User: What surface of the target, an IS110 family transposase from Bacilli, does this 64-residue minibinder cover?

Target: MEDVLRSCCAGLDIHQKVIVACVIRSIDGKKRPEKFFASFDITTRGLFELSDWLVSYDVTHISMESTGVYWKYVWRILQNHFELQLANPRQIKNIP

Starting binder: MSKKDFLKIIDAIDAGEEPTEEILNLRDAFLRKYGKKSSGKKYRLRVNILKAIWSEKYGAQKAQ

The predicted pose of the binder on its target:
Amino acid sequence: MEDVLRSCCAGLDIHQKVIVACVIRSIDGKKRPEKFFASFDITTRGLFELSDWLVSYDVTHISMESTGVYWKYVWRILQNHFELQLANPRQIKNIP
Amino acid sequence: MSKKDFLKIIDAIDAGEEPTEEILNLRDAFLRKYGKKSSGKKYRLRVNILKAIWSEKYGAQKAQ
Repeated sequence: MEDVLRSCCAGLDIHQKVIVACVIRSIDGKKRPEKFFASFDITTRGLFELSDWLVSYDVTHISMESTGVYWKYVWRILQNHFELQLANPRQIKNIP
Repeated sequence: MSKKDFLKIIDAIDAGEEPTEEILNLRDAFLRKYGKKSSGKKYRLRVNILKAIWSEKYGAQKAQ
């Protein structure tokens, strides 16, 4: 049984026009982390809502997975405030 | 500056049109008011995200 001792991380799945987000929050001594899900449009309004939502959970680290073309845009918007990584390295070969 | 004014900036960007003089003035007022180090962490984040989105949408600056 794996214990998750880290605080708060988020996974972002960047689709064509929507971001599906999952915040995983670990509480010391618990076997299961808390998971919170939300979806945000890839619009200016949606990105501000996503950012506010992530901050409300004190998220520091984000893992991104993308099947669409907008992941670099989302990356550039978020990179100065969160520690980002790509969940699928094959996405790195996409357009600059 | 009100929350309504901030939403005007956001909605203008999402409409995809060149920003009007009103929107430019609202943007500048927002950045000036909330870009200070004394601003709360939430507002500083919003300022930086607005700058990043503006740059991606309209270029680094609408420089001369």

Expert: It covers a mostly helical patch with a hydrophobic centre at target Phe48 and Ile77, bordered by Thr44, Arg45, Asp52, Arg76 and His81. The binder meets it with helices 1 and 3. All structures and outcomes here are computed, and none has been checked by experiment.

User: The first design combines I10R, N48V and E56A. Binder Ile10 rests on target Thr44, Arg45 and Phe48, Asn48 hydrogen-bonds to target His81, and Glu56 pairs with target Arg76. Is it predicted to bind more tightly than the start?

Expert: No, far less tightly, with no reliable pose predicted. Putting arginine beside target Arg45 and removing polar partners could both hurt, but their effects can't be separated.

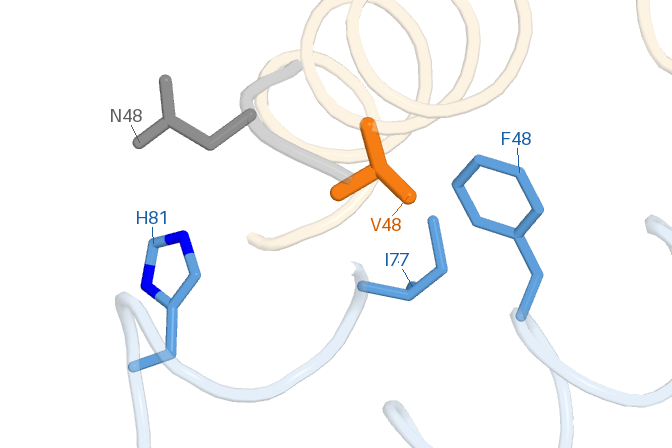
N48V laid onto the earlier pose, with the old side chain gray, the new one orange, and target Phe48, Ile77 and His81 blue. In every panel, a dashed line is a polar contact in that particular model; the discussion ignores those that don't recur across predictions.

User: Binder Asp14 hydrogen-bonds to target Thr44 and to the backbone of Thr44 and Arg45. Does D14L leave binding intact?

Expert: No, it severely impairs predicted binding, leaving no dependable pose. Aspartate probably caps the exposed backbone at the start of a target helix, which leucine cannot do.

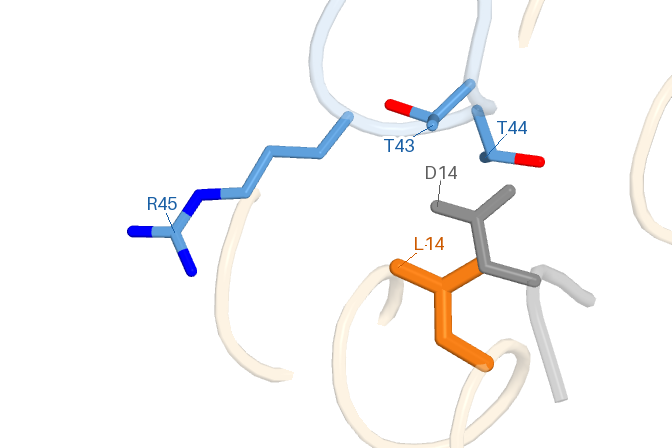
D14L beside target Thr43, Thr44 and Arg45.

User: Binder Ile53 nestles among target Thr44, Leu47, Phe48 and Ile77. Is I53L worth pursuing?

Expert: No, it is predicted to bind far worse, and its placement becomes uncertain. Leucine is similarly hydrophobic but branches differently, so this pocket seems to select for shape.

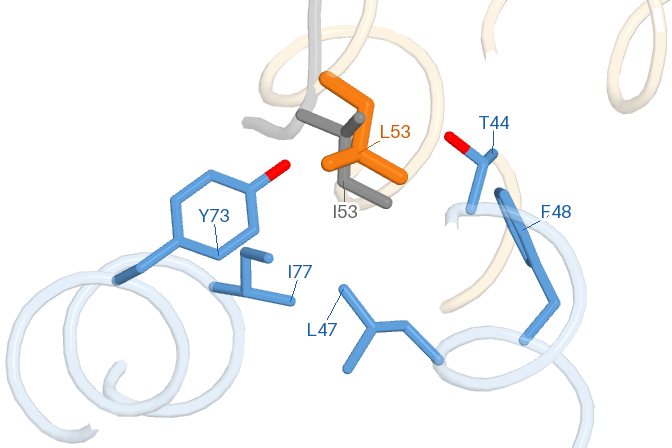
I53L among target Thr44, Leu47, Phe48 and Ile77.

User: Binder Lys42 only grazes target Asp52. Does K42T give the target a stronger partner?

Expert: No, a roughly equivalent one in the prediction, so it isn't kept. Thr42 brushes target Asp52 and Val55, while binder Asn48 loses its hydrogen bond to target His81, suggesting that bond is dispensable.

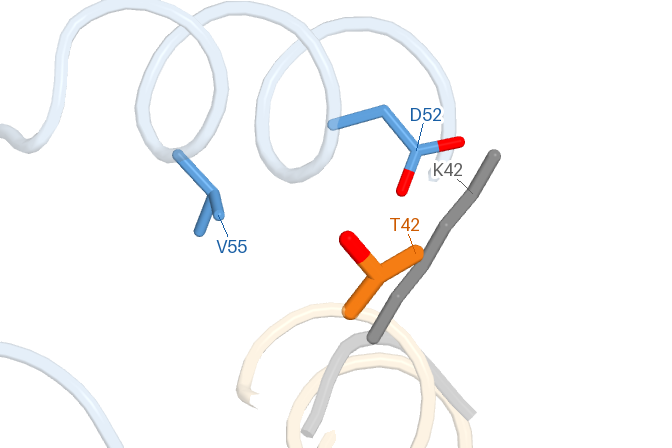
K42T near target Asp52 and Val55.

User: Take I13H, R46F and E56T together. Binder Ile13 touches target Thr44, Arg46 meets target Phe48 and Asp52, and Glu56 meets target Tyr73 and Arg76. Is binding tighter?

Expert: No, it is predicted to be much weaker, without a convincing pose. Removing salt bridges while making a hydrophobic contact more polar may be too much at once.

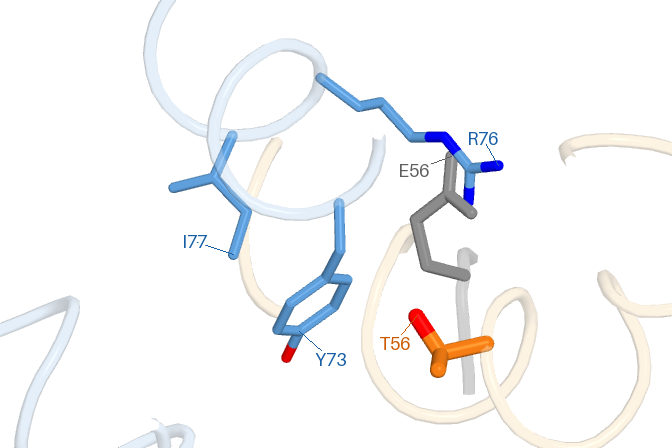
E56T beside target Tyr73, Arg76 and Ile77.

User: Binder Arg46 lies against target Phe48 and forms a salt bridge with Asp52. Does binding survive R46W?

Expert: Yes, predicted binding is essentially untouched, and the start remains the best design so far. Tryptophan still covers target Phe48 and hydrogen-bonds to Asp52, plausibly filling both of arginine's roles.

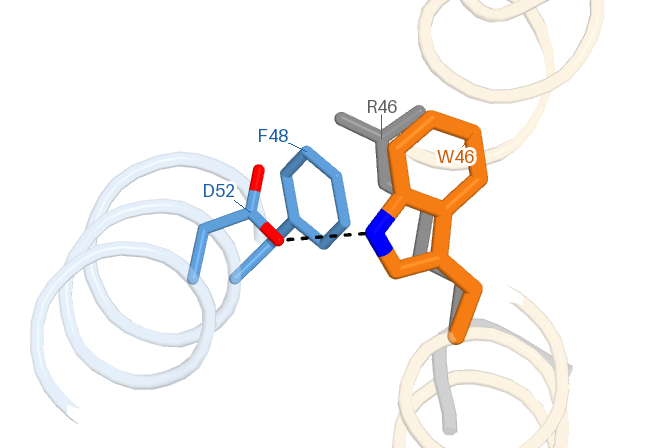
R46W with target Phe48 and Asp52.

User: Binder Glu56 leans on target Tyr73 and pairs with Arg76. Is E56W worth pursuing?

Expert: No, it is expected to bind worse. Trp56 keeps target Tyr73 but gives up Arg76, and other helix 3 contacts drop away. The lost charge pairing is a likely cause.

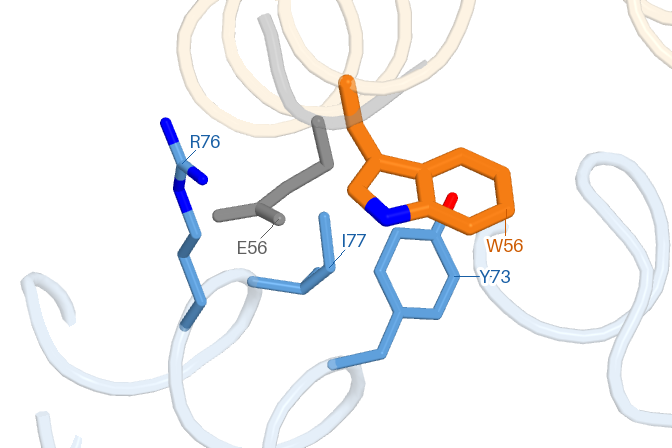
E56W beside target Tyr73, Arg76 and Ile77.

User: Binder Ile49 sits against target Phe48 and Ile77. Does I49L make a stronger partner?

Expert: Yes, a stronger one by prediction, and it becomes the best design so far. Leu49 touches the same residues, while binder Leu50 loses contact with target Phe48. The contacts don't explain the gain, though leucine's shape may fit better.

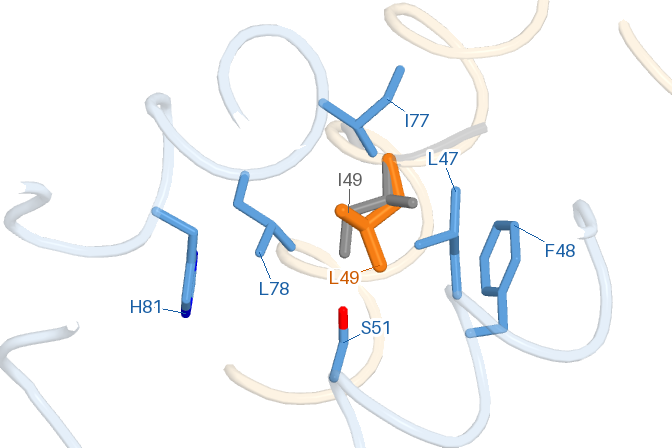
I49L among target Phe48, Ser51, Ile77 and His81.

User: On that background come D14Y, K42S and L49M. Binder Asp14 bonds to the target backbone, Lys42 skims target Asp52, and Leu49 contacts target Phe48 and Ile77. Does this design bind more tightly?

Expert: No, far less tightly in the prediction, which yields no trustworthy pose. Losing Asp14 may be enough, so methionine at 49 can't be judged.

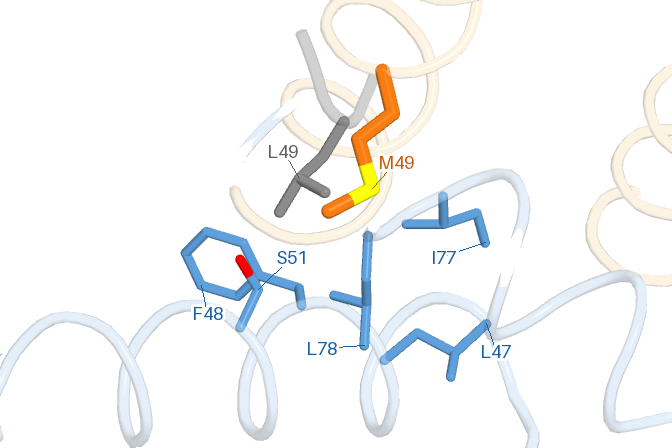
L49M among target Phe48, Ser51 and Ile77.

User: Binder Lys41 just reaches target His81, Leu45 touches target Ser51 and His81, and Ala52 faces target Ile77. Do K41M, L45F and A52V leave binding intact?

Expert: No, they badly impair modelled binding, and no clear pose emerges. Larger side chains at 45 and 52 may crowd the interface, though neither is tested alone.

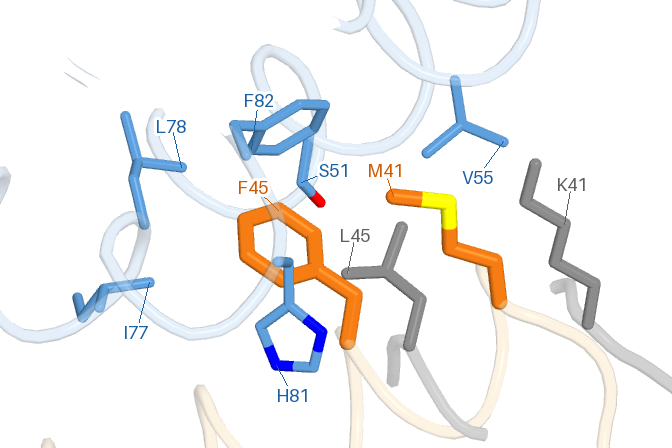
L45F and K41M near target Ser51, Val55 and His81.

User: Binder Ile10 contacts target Thr44, Arg45 and Phe48, Leu24 has no lasting target contact, and Leu45 meets target Ser51 and His81. Is a design with I10V, L24F and L45V worth pursuing?

Expert: Yes, it is predicted to bind far better, and all three join I49L in the best design so far. Val10 keeps the same partners, Phe24 stays off the interface, and Val45 touches target Val55 and His81. Binder Leu7, Lys41 and Leu50 gain contacts with target Arg45, Val55 and Phe48, respectively. Smaller side chains may let the helices settle closer, but no single substitution can take the credit.

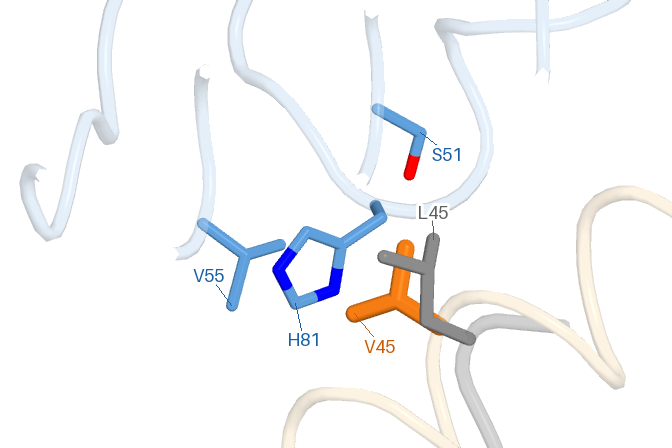
L45V beside target Ser51, Val55 and His81.

User: Binder Asp14 still bonds to target Thr44 and Arg45. Does D14L give a stronger partner on this new background?

Expert: No, a far weaker one is predicted, again with no dependable pose. Better packing elsewhere apparently cannot replace those hydrogen bonds.

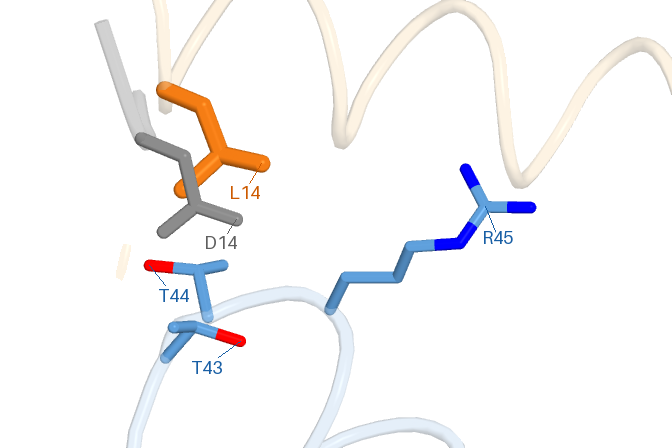
D14L beside target Thr43, Thr44 and Arg45.

User: D14T, K41S and L50Y replace that same aspartate, along with binder Lys41 on target Val55 and Leu50 on target Phe48. Is binding tighter?

Expert: No, computed binding is far weaker and the pose unresolved. Threonine can hydrogen-bond but lacks aspartate's charge and reach, which may matter alongside the other changes.

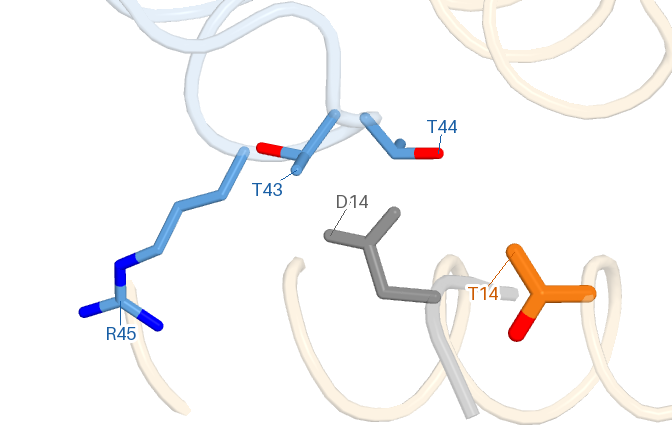
D14T laid onto the earlier pose, with target Thr43, Thr44 and Arg45.

User: Does binding withstand D14M, F24R and S55A? Binder Asp14 grips the target backbone, while Phe24 and Ser55 make no consistent target contact.

Expert: No, predicted binding drops sharply, with no credible placement. Methionine is a poor substitute for a helix cap, and Arg24 might also disturb the binder's own fold.

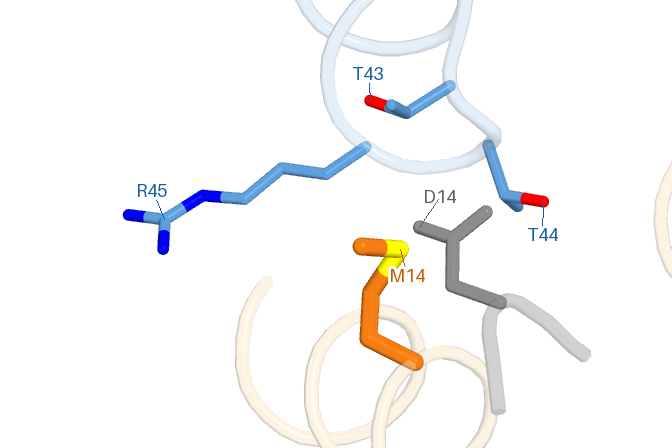
D14M beside target Thr43, Thr44 and Arg45.

User: Binder Lys41 lies on target Val55. Is K41W worth pursuing?

Expert: No, it is modelled to bind worse. Trp41 keeps target Val55 and adds Asp58, but binder Leu49 loses target Ile77. Bulk at the rim may loosen the centre.

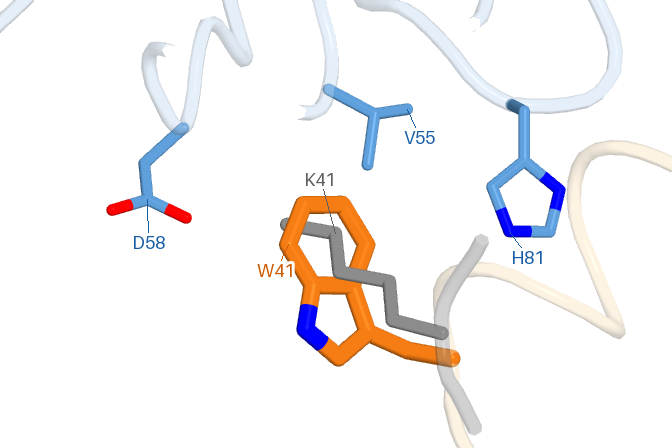
K41W near target Val55, Asp58 and His81.

User: Binder Arg27, in helix 2, has no persistent target contact. Does R27L make a stronger partner?

Expert: No, a weaker one is predicted. Leu27 also stays clear, yet binder Lys3 now touches target Phe48 and pairs with Glu49 and Asp52. Meanwhile binder Leu50 and Ile53 lose target Phe48, and Lys41 loses target Val55. The binder seems to shift indirectly, trading hydrophobic packing for less useful salt bridges.

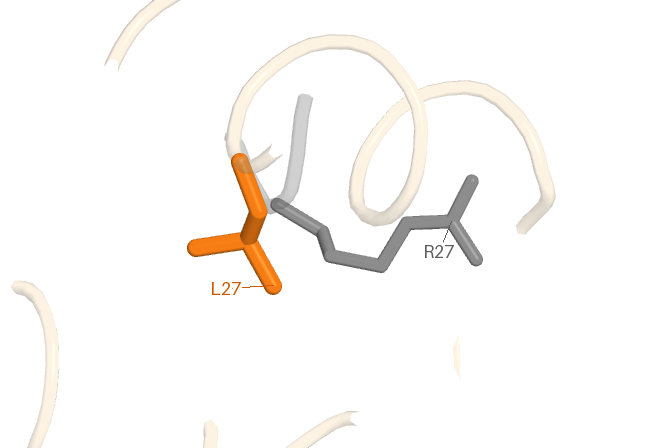
R27L with the old binder laid onto the new pose and no target residue near enough to draw.

User: Binder Leu7 touches target Arg45, Ile13 touches target Thr44, and Lys57 grazes target Tyr73. Do L7F, I13M and K57A tighten binding?

Expert: No, they greatly weaken it in the prediction. Phe7 and Met13 keep the same partners, Ala57 makes no stable contact, and binder Leu50 leaves target Phe48. These modest changes don't explain so large a drop.

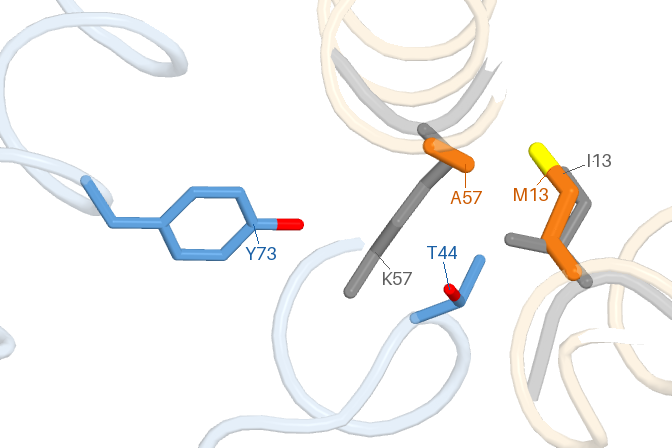
I13M and K57A with target Thr44 and Tyr73.

User: Do V10Y, D14S and K42R leave binding intact? Binder Val10 and Asp14 both meet target Thr44 and Arg45, Val10 also reaches target Phe48, and Lys42 brushes target Asp52 and Val55.

Expert: No, predicted binding suffers heavily, and no pose is convincing. Tyrosine may overfill valine's space, and serine may be too short to replace aspartate.

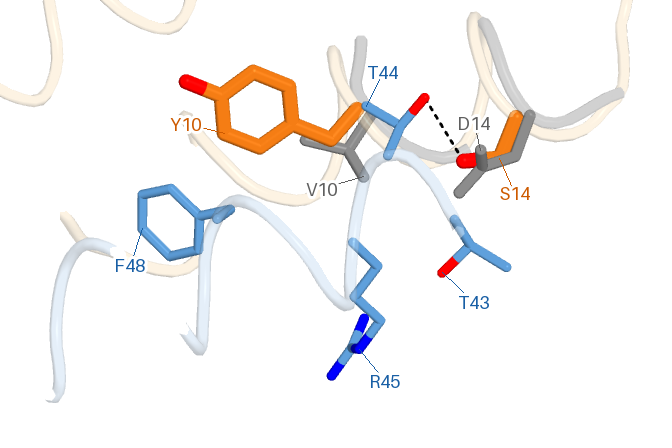
V10Y and D14S beside target Thr43, Thr44, Arg45 and Phe48.

User: Binder Leu7 rests against target Arg45. Is L7V worth pursuing?

Expert: Not for binding, which is predicted to be about the same, so Leu7 stays. Val7 no longer reliably reaches the target, suggesting that this contact adds little.

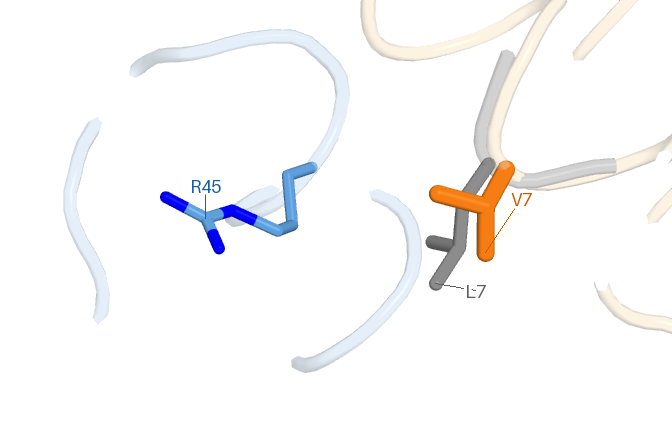
L7V near target Arg45.

User: Which design is best overall, and what does this target want?

Expert: The best carries I10V, L24F, L45V and I49L. Its interface is confidently modelled, and it is predicted to bind far better than the start.

Final binder: MSKKDFLKIVDAIDAGEEPTEEIFNLRDAFLRKYGKKSSGKKYRVRVNLLKAIWSEKYGAQKAQ

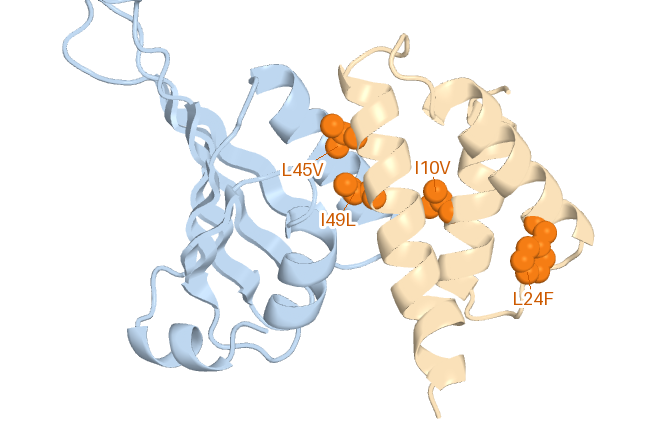
The final complex, with the target pale blue, the binder pale orange, and side chains that differ from the start as orange spheres.

The predictions favor aspartate at binder position 14, hydrogen-bonded to target Thr44 and Arg45. Every design replacing it fares far worse, although only leucine is tested alone. Over target Phe48 and Ile77, they favor precisely shaped hydrophobic side chains, leucine at 49 and isoleucine at 53, with binder Phe6, Leu50 and Ala52 completing the patch. Valines at 10 and 45 are favored as a set with Phe24.

At the edge, the predictions prefer binder Glu56 opposite target Arg76, and accept arginine or tryptophan at 46 to span target Phe48 and Asp52. Binder positions 7 and 42 tolerate the smaller residues tried singly. The predictions argue against tryptophan at 41 or 56, against leucine at 27 despite its distance from the target, and against gaining rim contacts at the expense of central packing.